The target was an L,D-transpeptidase-like protein from Pseudomonadota.

Target sequence: MAKRIVVSLKDQQLVAYEGTKKAFTFDCMTGDADHPTDKGVFYIIWKSKNHVSKAYGVKMHFALFFTTDGKAIHQYHAPGFHVTRSLKKNASDWFGSHGCVRLQEEDAKRIYKWAQVKTSVTVI

Starting minibinder: QLKKMSAEDRRFLELLLEALMNPKFPFSSPEEKRKFMQFILAFAQNGGGDFNFDQFDFDDDFQ

Predicted complex (target, then binder):
């Protein structure tokens, strides 16, 4: 069964598929207007469980890199995920955002274990 | 590596090489970069195709 990930910028949701079947549906936070998550079809090119962003020293645990400049699906490491996400105008996390797709810890663990290199990531 | 690859697998190899050469790609250590290079080499030597990515535990030493 082909694995694929769809990220909806409008819905701020990530859905993982095995063929036509939804394996997971997760709330996510994507990049803001200053550091957007680009729409398009991408592929996971690398996985890193305990990644730390060299540029900012910011943790990116359970990272699934899907761009060649290092944007990833990864764990959100600050408190208040649901509150931050629900406010939308405060959804930007300057230190951790930069076009990445951020998930709650349990969801990040689940997608990391499930995903393979070359799994497609479609951002709509 | 001279094994014939599909257009899809060749394009993916190009993406991997682009990431390796991009200074913005955020390798956390020289060791992680070396593991990524080893992964690229293995993918290319296998000729893409039915390459088993699940054998790479990106958090453990590759043997």
């Amino acid at each position: 069964m082909a694995k694929r990930i769809v990220v909806s910028l409008k819905d701020q949701q990530l859905v993982a598929y095995e063929g036509t079947k939804k394996a997971f549906t997760f709330d996510c936070m994507t990049g803001d207007a200053d550091h957007p998550t680009d729409k398009g079809v991408f592929y996971i090119i690398w996985k890193s469980k305990n990644h730390v962003s060299k540029a900012y020293g910011v943790k990116m645990h359970f990272a699934l890199f899907f761009t060649t400049d290092g944007k990833a699906i990864h764990q959100y490491h600050a408190p208040g995920f649901h509150v931050t996400r629900s406010l939308k105008k405060n959804a930007s996390d300057w230190f951790g955002s930069h076009g990445c797709v951020r998930l709650q810890e349990e969801d990040a663990k689940r997608i990391y274990k499930w995903a393979q290199v070359k799994t497609s990531v479609t951002v709509i | 590596q001279l094994k014939k690859m599909s257009a899809e697998d060749r394009r993916f190899l190009e993406l991997l090489l682009e990431a390796l050469m991009n200074p913005k790609f955020p390798f956390s250590s020289p060791e992680e970069k070396r593991k990524f290079m080893q992964f690229i080499l293995a993918f290319a030597q296998n000729g893409g195709g039915d390459f088993n990515f699940d054998q790479f535990d990106f958090d453990d030493d590759f043997q």

The structures and binding effects described here may be plausible, but all were computed and none was measured.

The first step was F39M, and its predicted effect was positive. In the binder's second helix, methionine lay against the target's W46 and V117, just as phenylalanine had. The differences showed up in the binder's C-terminal loop: F58 gave up its contacts with target K47 and V117 but formed backbone hydrogen bonds with K47 and K49, while D57 reached K47 and D59 lost its hydrogen bond to Y112. A slimmer, more flexible hydrophobic side chain may have let that loop settle along the target strand. This design became the template, the basis for further mutations.

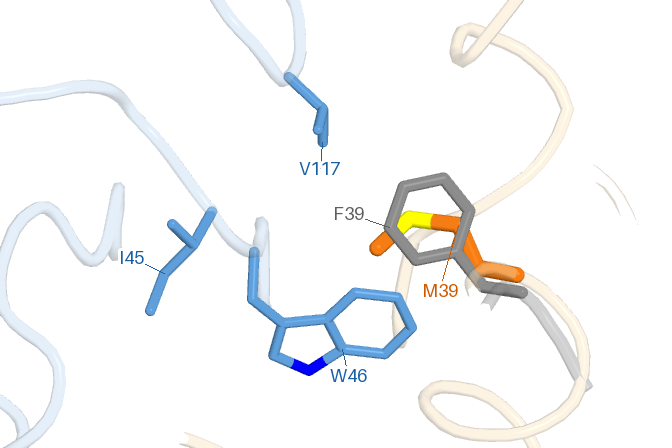
F39M beside target I45, W46 and V117, with the old side chain in gray, the new one in orange and target residues in blue. The close-ups each come from a single predicted structure, whose polar contacts are dashed; a bond that most other predictions lack is treated as absent in the text.

With F25H, the binder was predicted to bind worse. F25, in the loop between the helices, had spread across the target's I45, W46, F65, T68 and G70, whereas histidine kept only F65. The backbone bonds from binder F58 also disappeared. A smaller, more polar ring was probably a poor substitute on this largely nonpolar patch, and the template kept F25.

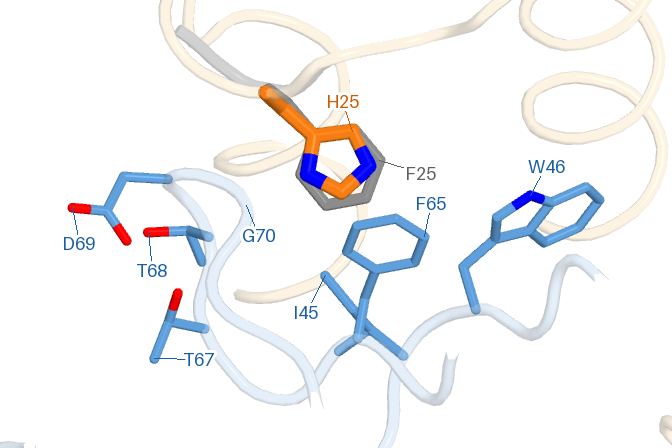
F25H with target I45, W46, F65, T67, T68, D69 and G70.

E32F came next and had a negative predicted effect. The glutamate in the second helix had both leaned on target W46 and hydrogen-bonded to W46 and S48. Phenylalanine touched W46 and H51, but its side chain could make no such bonds. Extra nonpolar contact apparently did not pay for the lost polar ones, and the mutation was dropped.

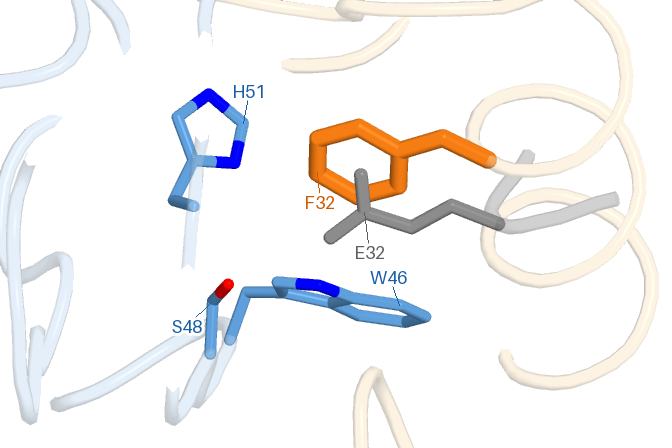
E32F with target W46, S48 and H51.

The pair E18R/M39F was also predicted to bind worse than the template. In the first helix, arginine stayed against target T68 without the glutamate's hydrogen bond, while the restored F39 touched W46 and V117 as before. Undoing the first step could well account for the decline, although the share due to R18 was not isolated. Neither mutation was kept.

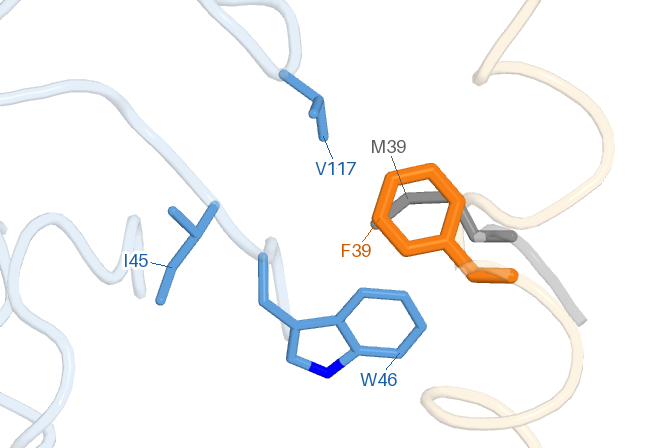
M39F with target I45, W46 and V117.

For M39H/F62I, the predicted effect was strongly negative. Histidine held on to target W46 but lost V117, and position 62, near the binder's C-terminus, had no stable target contact with either side chain. A polar ring at a hydrophobic site is the more obvious suspect, but F62I could have contributed through the binder's own conformation. The template stayed as it was.

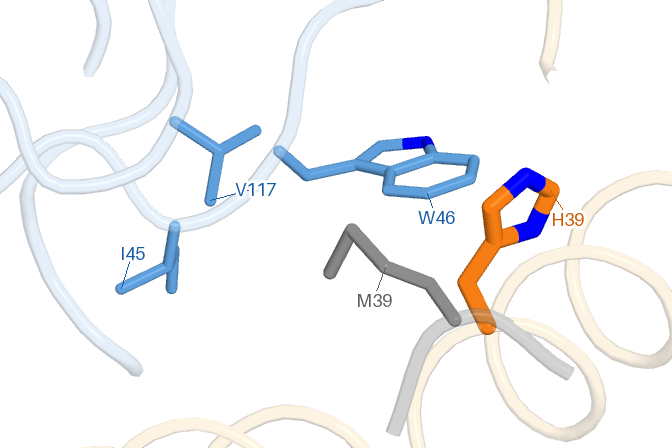
M39H with target I45, W46 and V117.

P26F/K35R was predicted to bind better. In the loop between the helices, P26 had touched the target's H51, F65 and G70, with a backbone hydrogen bond to H51; phenylalanine rested against A55 instead. Nearby, binder S28 gained hydrogen bonds to H51 and the backbone of V52, and farther along the chain D57 formed a salt bridge with target K47. R35, in the second helix, lay against W46 as the lysine had.

Removing proline's backbone constraint may have let the loop find a better fit, and arginine's flat, charged end is well suited to a tryptophan ring. Since the mutations arrived together, neither could be given the credit. Both joined M39 in the new template.

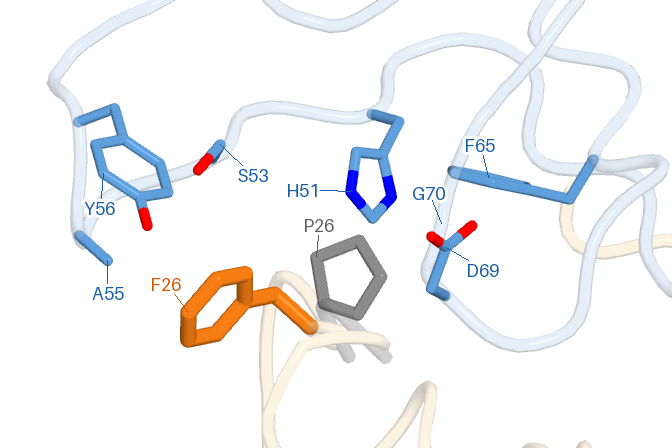
P26F with target H51, S53, A55, Y56, F65, D69 and G70.

E18G left predicted binding essentially unchanged. Glycine lost the hydrogen bond to target T68 and hardly reached that residue, although binder N22 now rested against it. The glutamate's bond therefore seemed dispensable, perhaps because it was exposed to water or because N22 compensated. With nothing gained, the template retained E18.

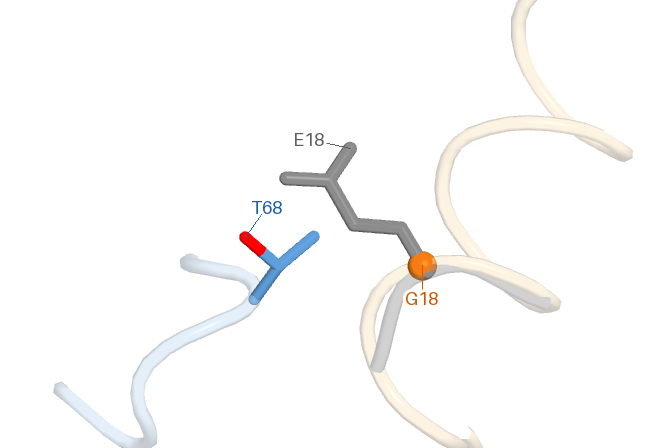
E18G with target T68.

After F12E, the design was predicted to bind far worse. F12, in the first helix, had sat among the target's Y43, I45, V117 and K118. With glutamate there, the binder could not be placed reliably, so there were no new contacts to interpret. Putting a charge on this mostly hydrophobic surface was probably costly, even with K118 close by, and the mutation was discarded.

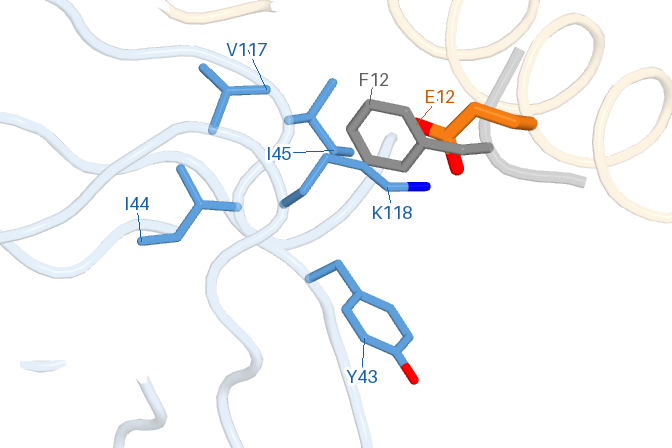
F12E with target Y43, I44, I45, V117 and K118.

E32F was then tried on the updated template, where its predicted effect was strongly negative. By now E32 hydrogen-bonded to target H51 as well as W46 and S48, and phenylalanine preserved only the nonpolar contact with W46. Binder F26 also came away from A55, and M39 from V117. The richer polar network may explain why the same mutation cost more this time. E32 stayed.

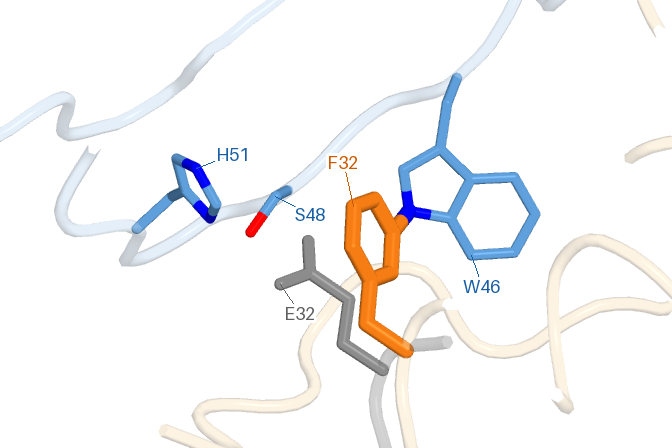
E32F with target W46, S48 and H51.

The charge reversal K24E was predicted to bind worse. The loop lysine had rested against target D69, whereas glutamate only grazed K54 and A55. The loop rearranged, with binder F25 leaving I45 and F65 and binder F26 moving onto I45. Repulsion from D69 could have driven that shift, although the lysine had not formed a salt bridge with it. The mutation was not adopted.

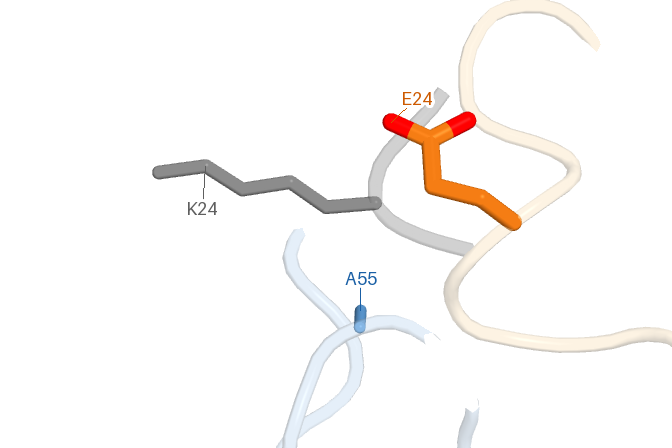
K24E with target A55, the old binder superimposed on the new pose.

F12I had a large negative effect on predicted binding. Isoleucine still met the target's Y43 and K118 but no longer reached I45 or V117, and the backbone bonds from binder F58 were lost too. Taken with F12E, this suggested that being hydrophobic was not enough here: the site seemed to need the breadth of the aromatic ring. The template kept F12.

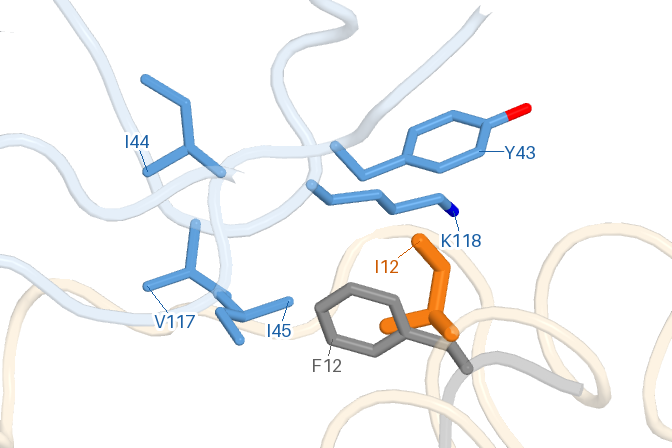
F12I with target Y43, I44, I45, V117 and K118.

Combining two mutations as F25H/E32K gave a design predicted to bind much worse. H25 abandoned target I45, F65 and T68, lying instead by A55, D69 and G70 with hydrogen bonds to H51 and the D69 backbone, while binder F26 moved onto I45 and F65. K32 kept a hydrogen bond to S48 but lost W46 and H51. Both positions had already proved sensitive, so either or both could have been responsible, and neither mutation was carried forward.

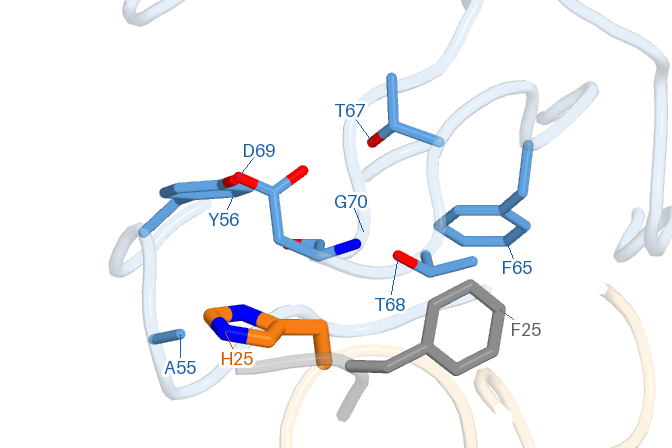
F25H with target A55, Y56, F65, T67, T68, D69 and G70.

The predicted effect of F56N was negative. This residue in the C-terminal loop had only brushed target W46, and asparagine was just as marginal near K47 and Y112, so its direct contacts did not explain the result. Elsewhere, binder F51 moved onto V117 and K118, F53 left V117, and E8 lost a salt bridge to K118. F56 may have helped organize the binder's own loop, and it was retained.

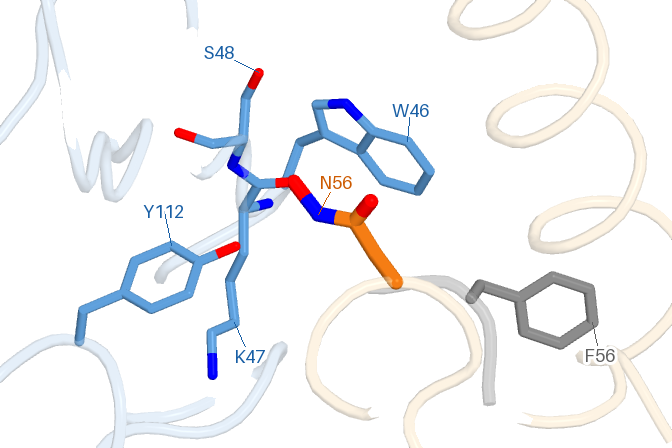
F56N with target W46, K47, S48 and Y112.

A19L/F25N was predicted to bind far worse. Leucine in the first helix added target I45 to the T68 contact that alanine had made. Asparagine, however, left the whole patch of I45, F65, T68 and G70 and merely skimmed K54, while binder F26 swung from A55 toward W46 and H51. This fitted the earlier results with a polar residue at 25, though L19 was not tested alone. The pair was set aside.

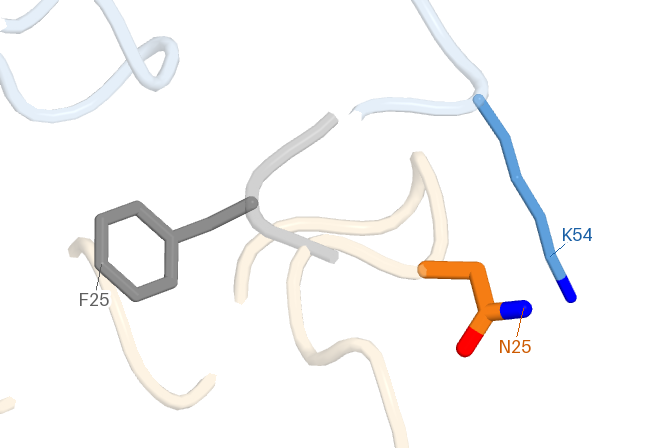
F25N with target K54, the old binder superimposed on the new pose.

For R35Q/D61K, the prediction was again negative. Glutamine still lay against target W46, but without the positive charge that can interact favorably with an aromatic ring. In the C-terminal loop, D61 had hydrogen-bonded to target N50, and lysine found no lasting partner. Binder D57 and F58 also lost contacts with K47. The effects of the two mutations could not be separated, and the template was unchanged.

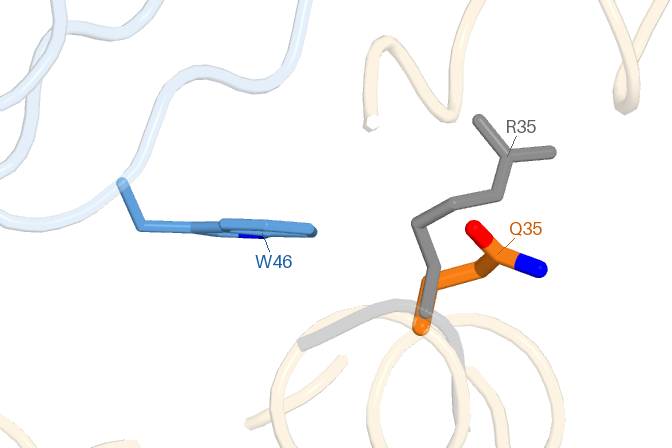
R35Q with target W46.

L16F made no appreciable difference to predicted binding. The larger side chain in the first helix kept target I45 and added V117, but binder F12 lost both of those contacts and M39 lost V117. The new ring seemed to take over surface that its neighbors had already covered, so L16 remained.

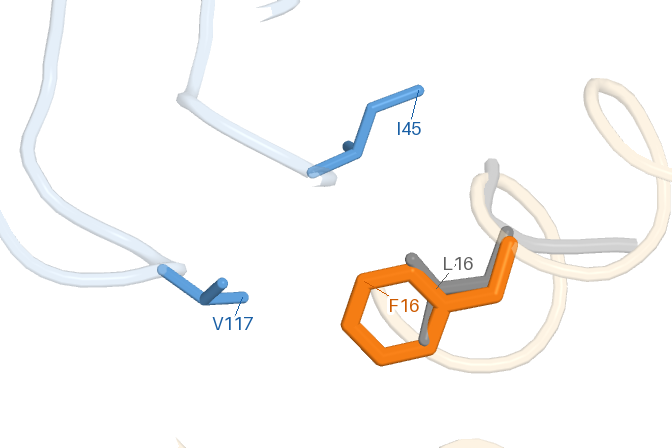
L16F with target I45 and V117.

With D59Y, the design was predicted to bind worse. Tyrosine stayed against target K49 but lacked the aspartate's hydrogen bond to Y112, and the neighboring binder F58 lost both W46 and its backbone bond to K47. A small acidic residue probably suited this lysine-rich edge better than a bulky ring. The Y112 bond may not have been the whole story, since the first step had improved the prediction despite losing it. D59 was kept.

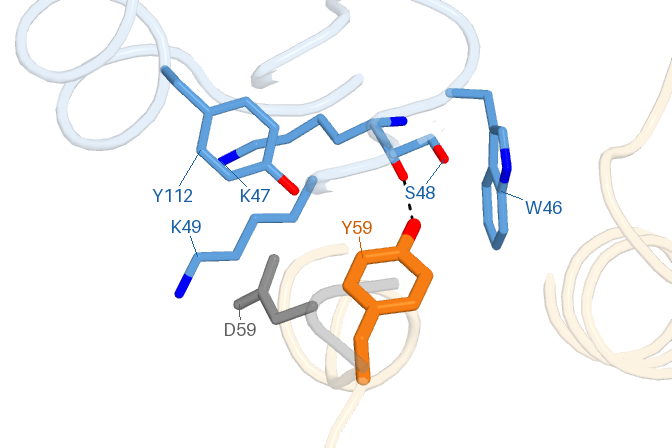
D59Y with target W46, K47, S48, K49 and Y112.

The best design overall was therefore the template carrying P26F/K35R/F39M. It was predicted to bind far better than the starting binder, and its interface was modelled with confidence.

Final sequence: QLKKMSAEDRRFLELLLEALMNPKFFFSSPEEKRRFMQMILAFAQNGGGDFNFDQFDFDDDFQ

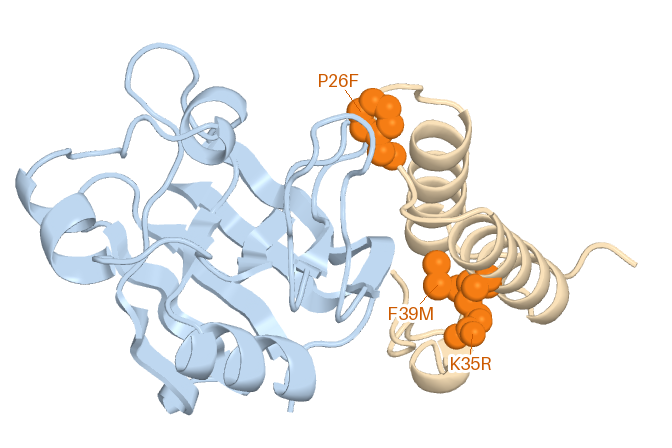
The whole final complex, with the target in pale blue, the binder in pale orange and the side chains that differ from the start as orange spheres.

Taken together, the predictions favored a binder that covered the target's I45 and W46 and the hydrophobic surface on either side. Binder F12, against Y43, I45, V117 and K118, and binder F25, against I45, F65, T68 and G70, were the main aromatic anchors. Beside target W46 and V117, flexible methionine at binder position 39 was preferred to phenylalanine. F26 and R35 were favored as a pair, while positions 16 and 18 tolerated phenylalanine and glycine, respectively, without gain.

Around that core, the predictions favored well-matched polar groups: binder E32 bonding to target W46, S48 and H51, binder K24 rather than an acid beside D69, and binder D59 by K49 and Y112. They also favored a C-terminal loop that kept F56 and let the F58 backbone pair with target K47 and K49. The changes to avoid were smaller or polar side chains at 12 and 25, aromatic rings in place of the acids at 32 and 59, and the removal of a hydrophobic residue simply because it made little contact with the target.